# Minibinder design against a Marinifilum PrcB-like protein

A loop serine, contacted by both helices of the starting 63-residue minibinder, marked the site on the target, the protease stability complex PrcB-like protein from Marinifilum. All structures and binding effects here were computed rather than measured.

Target sequence: MKQLKLVLILLLVTFLGCNDEDMSQLETNIDYIEIAKSALYGNGEEGISQSNMVIRNETDWEKLKNQMDSYNDVTDNFNETDIDFDANILIAVFLEIKRNGYEVNIKKVTQTENIVSVSTTENAFMSSVICQPFCIIKIPKTEKNITFE

Starting binder: NPPTLEQVQELYRQYQEAEAEYLYRFYESGEDYEEEELLEFQRYLGFLFFKYRRALRKYEESQ

The predicted pose of the binder on its target:
Amino acid sequence: MKQLKLVLILLLVTFLGCNDEDMSQLETNIDYIEIAKSALYGNGEEGISQSNMVIRNETDWEKLKNQMDSYNDVTDNFNETDIDFDANILIAVFLEIKRNGYEVNIKKVTQTENIVSVSTTENAFMSSVICQPFCIIKIPKTEKNITFE
Amino acid sequence: NPPTLEQVQELYRQYQEAEAEYLYRFYESGEDYEEEELLEFQRYLGFLFFKYRRALRKYEESQ
């Protein structure tokens, strides 16, 4: 009888200790604002590699805007061009150069305790263009690591 | 003022006309060309497509 009570108490303690770590893995959605969804048509001469970028300051943002505008007035159609980097960051996804018309979309932006995750989708249009599709979103400023799926 | 559907369709027609010339000149004719001629035409085709897609987006947003 005494040995059985001690075993039950030890089992209950082990259950209570295991649950706390799982809460760091819960994903929730982050609301984001689309800044831009377009493509570059300079055949790669804008000098922007296939990349996933986190833009945290005005200097880097101005440099990127100047590159994007190398051949066409791409930034003229952005939803916002002045960004408050004290409150926000930008996430930009630039695909590889495509031998077709393409669009890239943000599928969702999620977070855990430690990580922001960004996922995208892409769609082709039937065309003979060469383009580099991109999208840019604004989210609230965060110190979490930004990852891309 | 957002573009009208007719204006969007005209931009697409201009793109298609250039696309047909592009495909003929560089892929179908067998004629010689300089690489710079190809690159310039690709940029021109991209410019026409950019104008079309921009107008289409503005039209769709106005509906």

That serine, Ser128, met Tyr15, Glu19 and Tyr22 of binder helix 1. Helix 2 also reached it and extended across target residues including Tyr41, Phe125, Glu103 and Glu34. Each design was made from the best one so far, called the reference.

Design 1. With phenylalanine 50 to valine and arginine 57 to glutamine, predicted binding was tighter than at the start. On helix 2, Val50 kept target Tyr41 but gave up Asn72 and Val74, while Gln57 replaced a salt bridge to target Glu34 with a hydrogen bond. Binder Phe47 gained contact with target Tyr41, so the smaller valine may have let the helix resettle. Neither swap was isolated, and both were carried forward.

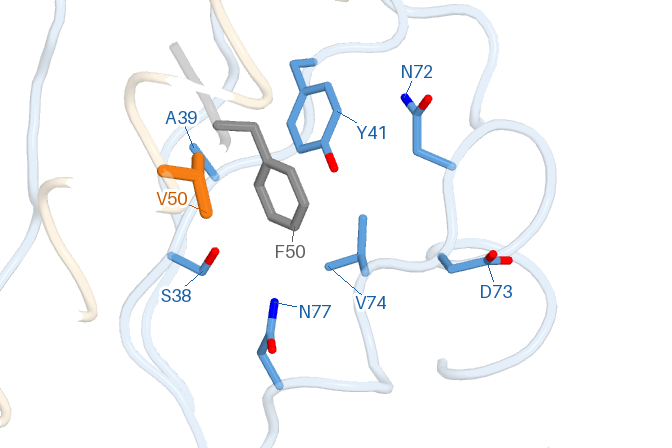
Phenylalanine 50 (gray) to valine (orange), with target residues including Tyr41, Asn72 and Val74 in blue. Throughout, dashed lines are the polar contacts of just the one model drawn; the text goes by what most predictions agree on, which may be fewer bonds.

Design 2. When introduced together, valine 50 to alanine and arginine 53 to histidine were predicted to impair binding severely. No reliable binding arrangement emerged. Val50 had touched target Tyr41, and Arg53 had paired with target Glu103 while lying against Phe125. A shorter, mostly neutral histidine probably could not maintain that salt bridge, though alanine may also have cost packing.

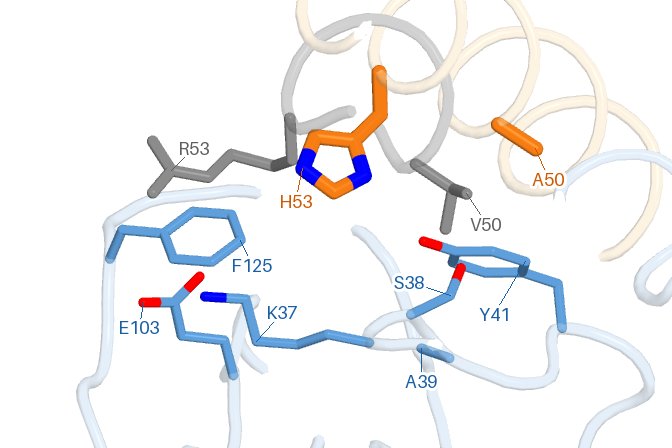
Valine 50 to alanine and arginine 53 to histidine, near target Tyr41, Glu103 and Phe125.

Design 3. The variant with leucine 23 to threonine and phenylalanine 47 to tryptophan was expected to bind far less tightly than the reference. Leu23 on helix 1 had only grazed target Ser128, and Phe47 had rested on target Tyr41. The variant's placement was uncertain, and the old contacts did not explain so large a loss.

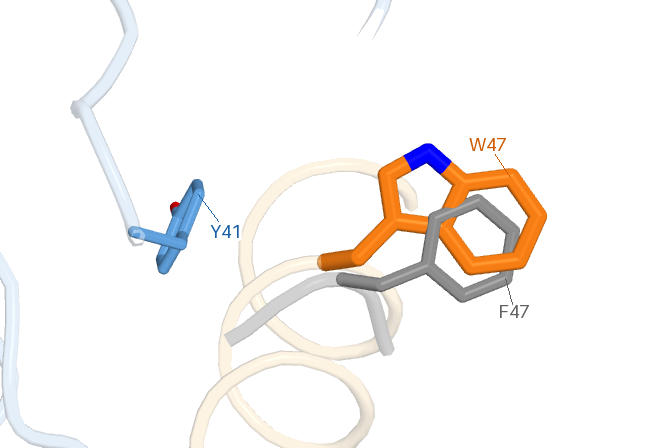
Phenylalanine 47 to tryptophan, beside target Tyr41.

Design 4. With tyrosine 15 to aspartate and glutamine 42 to glycine, modelled binding was much looser, with no dependable complex. Tyr15 had packed against target Ser127 and Val129 and hydrogen-bonded to the Ser128 backbone, while Gln42 had touched target Ile130. Both swaps removed packing surface, and glycine may also have destabilized helix 2.

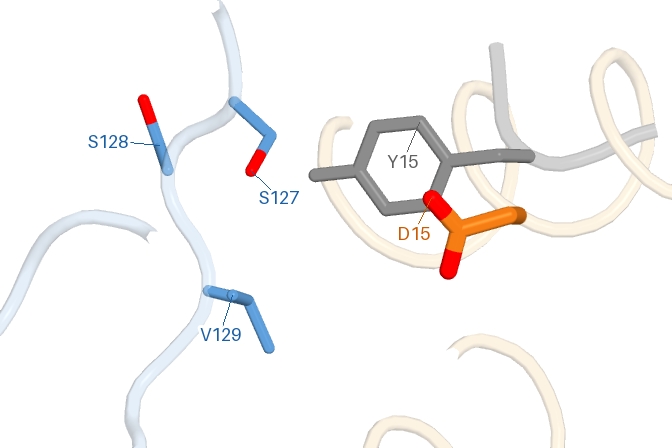
Tyrosine 15 to aspartate, near target Ser127, Ser128 and Val129.

Design 5. On its own, phenylalanine 49 to glutamine was predicted to weaken binding greatly. The ring had projected from helix 2 onto target Gly101, Phe125 and Val129, and without it the binder could not be placed reliably. A flexible, polar amide presumably suited this nonpolar patch poorly.

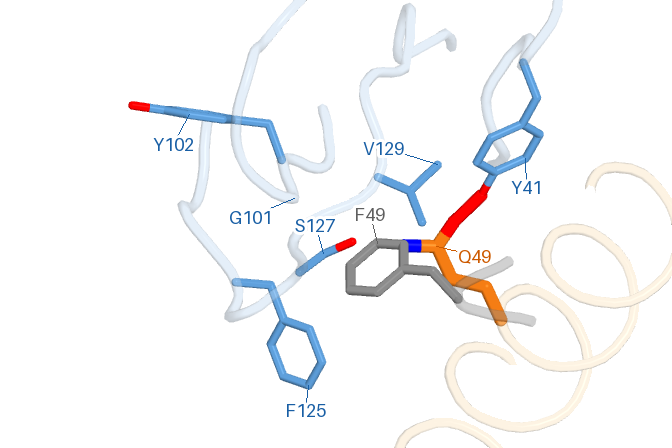
Phenylalanine 49 to glutamine, near target Gly101, Phe125 and Val129.

Design 6. The variant with phenylalanine 49 to asparagine and glutamine 57 to phenylalanine was expected to bind far more weakly. Its position stayed unresolved. Asparagine again offered a polar group to the nonpolar patch, and Phe57 could not reproduce the hydrogen bond to target Glu34. Design 5 suggested that losing the ring at 49 might have sufficed.

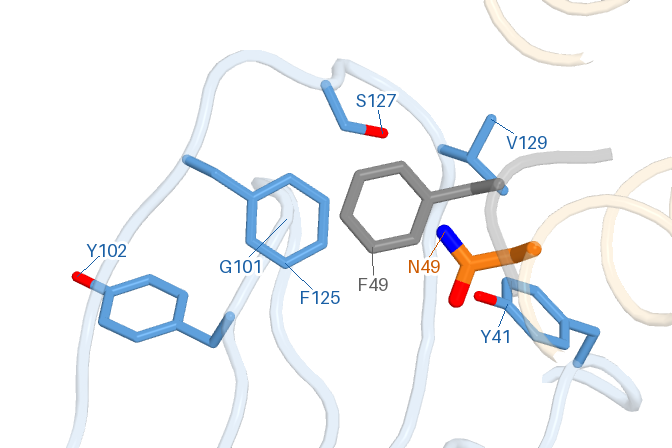
Phenylalanine 49 to asparagine, near target Gly101, Phe125 and Val129.

Design 7. With phenylalanine 49 to valine, computed binding was much looser than the reference, and no convincing fit appeared. Hydrophobicity alone therefore seemed insufficient: valine probably lacked the reach and flat face needed to span target Gly101, Phe125 and Val129.

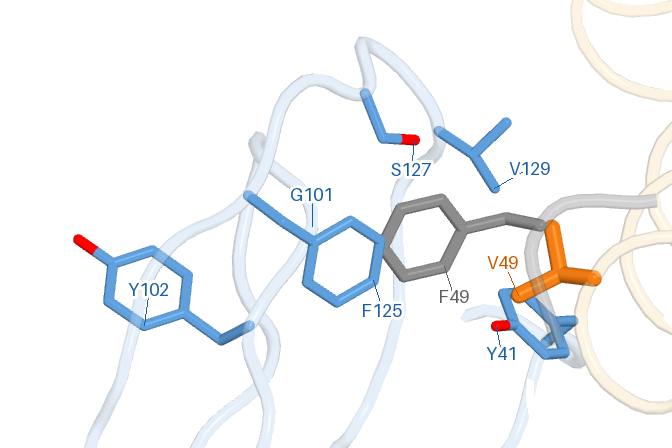
Phenylalanine 49 to valine, near target Gly101, Phe125 and Val129.

Design 8. In this binder, tyrosine 22 to methionine and arginine 43 to tyrosine were predicted to impair binding. Met22 still touched target Ser128. On helix 2, position 43 left target Tyr71 for Tyr41, Ile130, Cys131 and a hydrogen bond with Asn43. Binder Glu19, however, lost its hydrogen bonds to target Ser128, which may have outweighed the added packing.

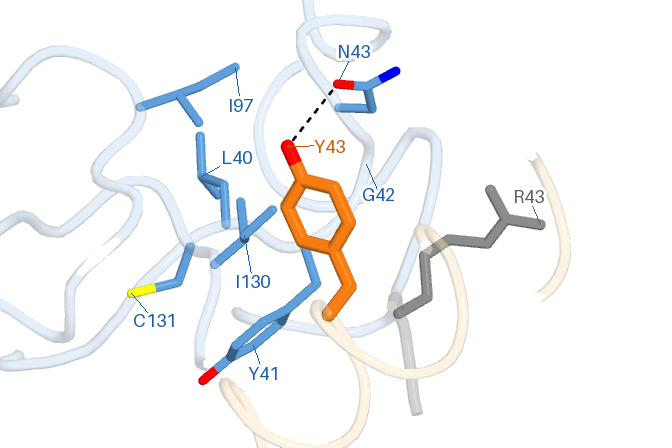
Arginine 43 to tyrosine, near target Tyr41, Asn43, Ile130 and Cys131.

Design 9. The leucine 45 to tyrosine variant was expected to bind far less tightly. Leu45 on helix 2 had only brushed target Ser128 and Val129, yet the swap left no trustworthy complex. There may have been too little room for a large ring beside that loop.

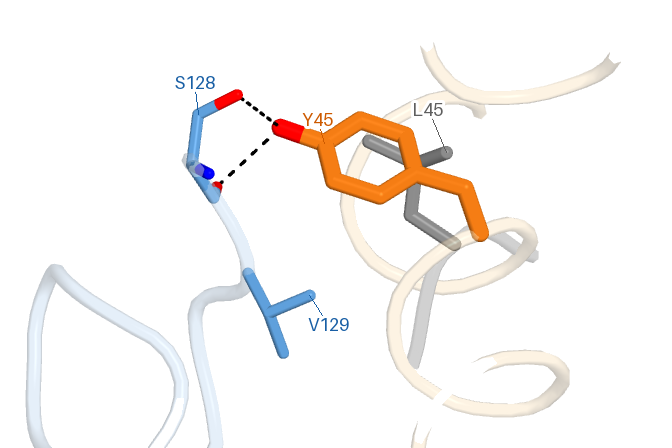
Leucine 45 to tyrosine, beside target Ser128 and Val129.

Design 10. With tyrosine 15 to phenylalanine and tyrosine 22 to leucine, predicted binding was much weaker and its geometry uncertain. Phe15 lacked the hydroxyl for bonding to the backbone of target Ser128, and Leu22 lacked the ring that had leaned on that serine. Either loss could have been responsible.

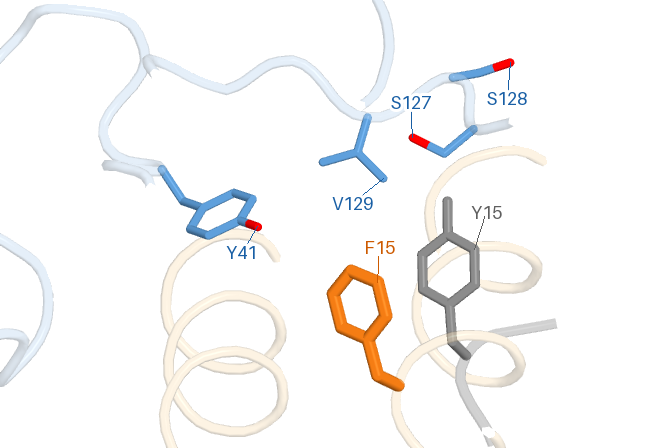
Tyrosine 15 to phenylalanine, near target Ser127, Ser128 and Val129.

Design 11. Introduced alone, phenylalanine 47 to lysine had essentially no effect on predicted binding. Lysine lay against target Tyr41 as the ring had, probably through its hydrocarbon stem, suggesting that an aromatic residue was not required here. A few other contacts shifted, and the reference kept Phe47.

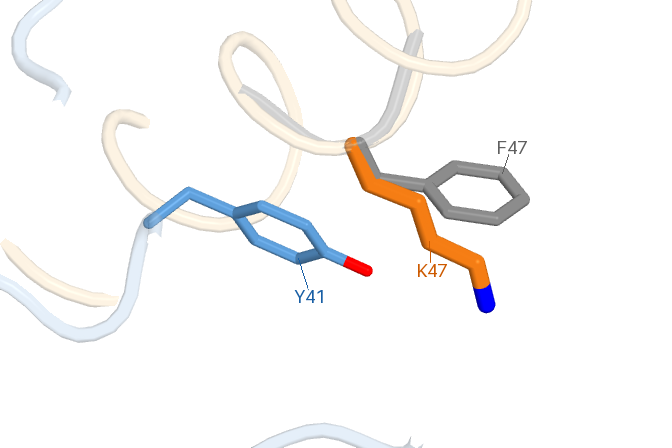
Phenylalanine 47 to lysine, beside target Tyr41.

Design 12. The tyrosine 22 to arginine variant was expected to bind far more weakly than the reference. Tyr22 had packed against target Ser128, and the variant found no well-defined position. A flexible, charged chain apparently could not stand in for the ring against this loop.

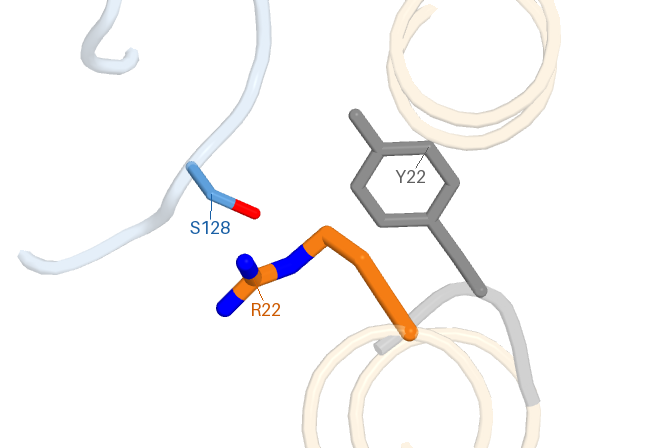
Tyrosine 22 to arginine, beside target Ser128.

Design 13. With leucine 45 to isoleucine and phenylalanine 47 to alanine, modelled binding was much looser, and no new contacts could be trusted. Alanine was probably too short to cover target Tyr41 as phenylalanine and lysine had. Isoleucine, which branches near the backbone, may also have fitted poorly beside target Ser128 and Val129.

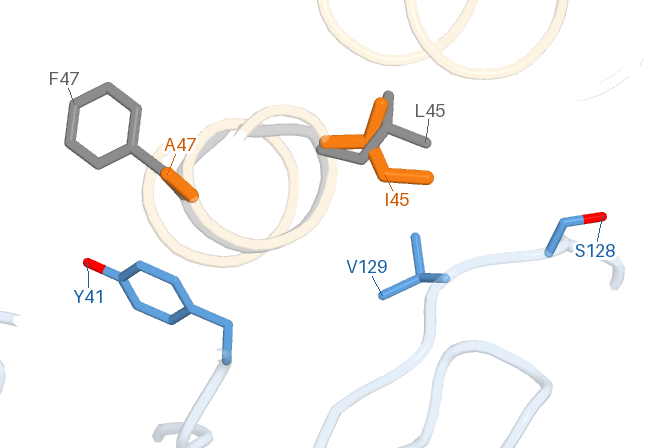
Leucine 45 to isoleucine and phenylalanine 47 to alanine, near target Tyr41, Ser128 and Val129.

Design 14. By itself, glutamate 19 to leucine was predicted to impair binding severely. Glu19 had hydrogen-bonded to both the backbone and the side chain of target Ser128. Leucine's side chain could do neither, which plausibly explained why the binder no longer had a clear placement.

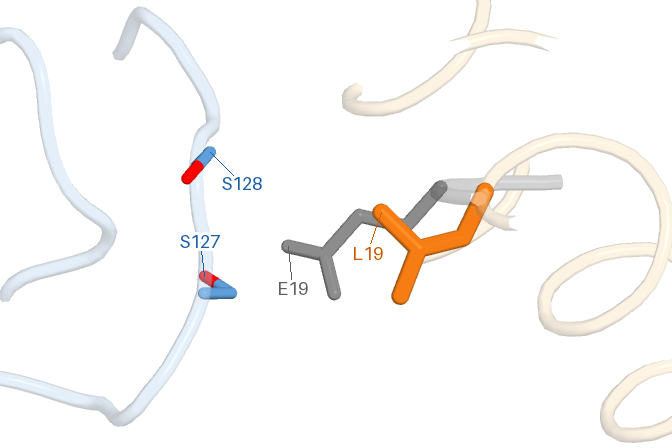
Glutamate 19 to leucine, beside target Ser127 and Ser128.

Design 15. The variant with glutamate 19 to methionine and arginine 53 to proline was expected to bind far less tightly. It yielded no credible complex. The swaps removed the groups that had bonded to target Ser128 and Glu103, and proline probably distorted helix 2 as well.

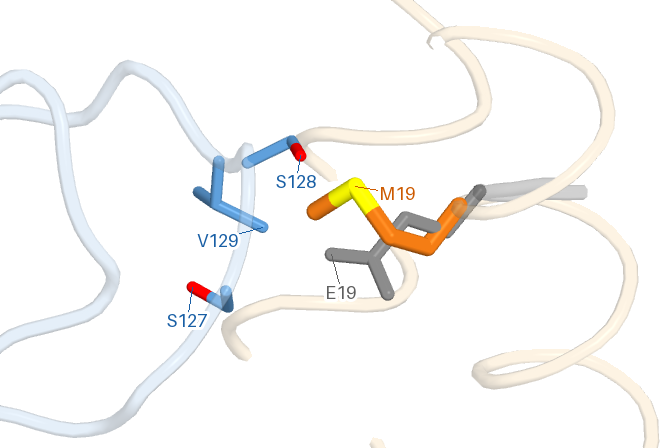
Glutamate 19 to methionine, overlaid on the reference's pose, near target Ser127, Ser128 and Val129.

Design 16. With tyrosine 12 to glutamine, computed binding was tighter than the reference. Neither residue at this helix 1 position made a persistent target contact, although binder Val50 gained packing against target Ala39. The contacts did not clearly explain the benefit, which may have been indirect. The swap was carried forward.

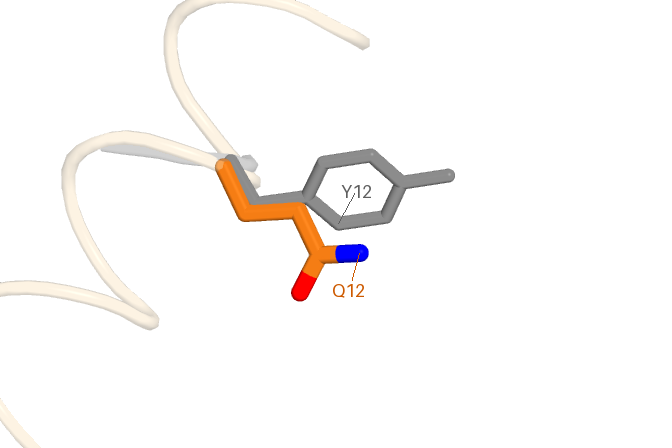
Tyrosine 12 to glutamine, with no target residue close enough to draw.

Design 17. Together, tyrosine 15 to histidine and arginine 54 to glutamine left predicted binding about unchanged. His15 traded packing on target Ser127 and Val129 for a hydrogen bond to Ser127. On helix 2, Gln54 bonded to target Ser38, whereas arginine had engaged Asn77. The new polar contacts may have offset those lost. Neither swap was kept.

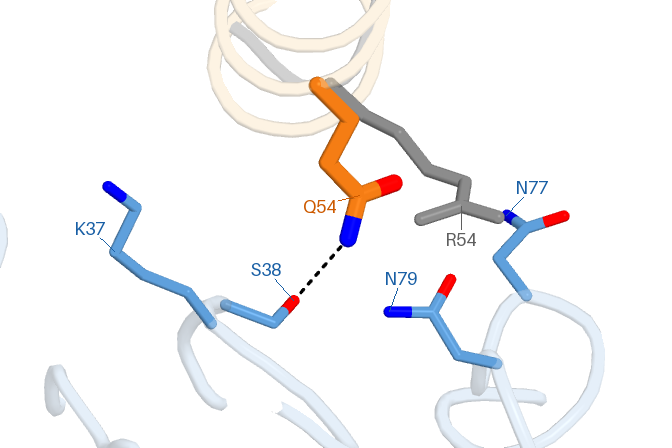
Arginine 54 to glutamine, near target Ser38 and Asn77.

Design 18. The variant with leucine 39 to lysine and phenylalanine 49 to tryptophan was expected to bind more tightly than the reference. Trp49 retained target Gly101, Phe125 and Val129 and added Ser127. On helix 2, Leu39 had skimmed target Asn43, whereas Lys39 just reached Glu45. Broader ring coverage, charge attraction or both may have helped, and both swaps were kept.

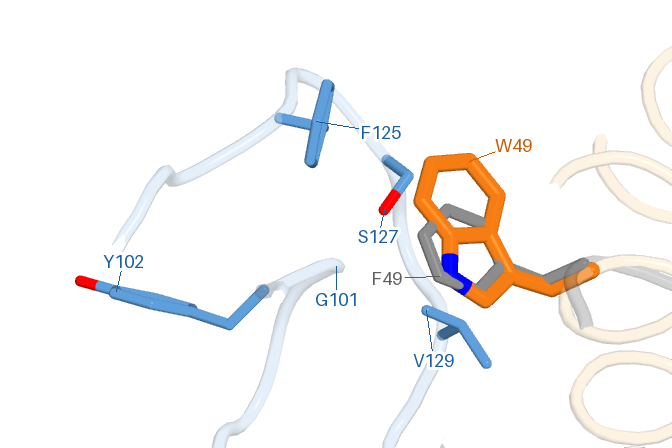
Phenylalanine 49 to tryptophan, near target Gly101, Phe125, Ser127 and Val129.

Design 18 was the best overall, with a confidently modelled interface and far better predicted binding than the start. It had acquired Gln12, Lys39, Trp49, Val50 and Gln57.

Final binder: NPPTLEQVQELQRQYQEAEAEYLYRFYESGEDYEEEELKEFQRYLGFLWVKYRRALQKYEESQ

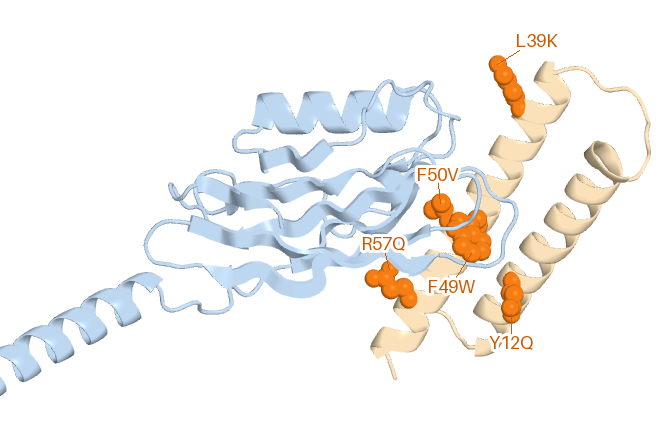
The final complex, with the target pale blue, the binder pale orange and side chains that differ from the start as orange spheres.

The predictions favored a binder that held the target's Ser128 loop with both helices. Helix 1 supplied a hydrogen-bond acceptor, Glu19, and a packing ring, Tyr22. Binder position 15 accommodated tyrosine or, in a paired swap, histidine, both rings able to hydrogen-bond. On helix 2, position 49 called for a large aromatic side chain over target Gly101, Phe125 and Val129.

Around that core, the favored binders placed Val50 and a long or aromatic residue at 47 against target Tyr41, a positive Arg53 against target Glu103, and a polar Gln57 against target Glu34, though positions 50, 53 and 57 were never changed alone. Away from the interface, glutamine was preferred to tyrosine at binder position 12. The predictions argued against small or polar residues at 49, nonpolar ones at 19, arginine at 22 and a bulky ring at 45, and probably against any added packing that cost the hydrogen bonds to target Ser128.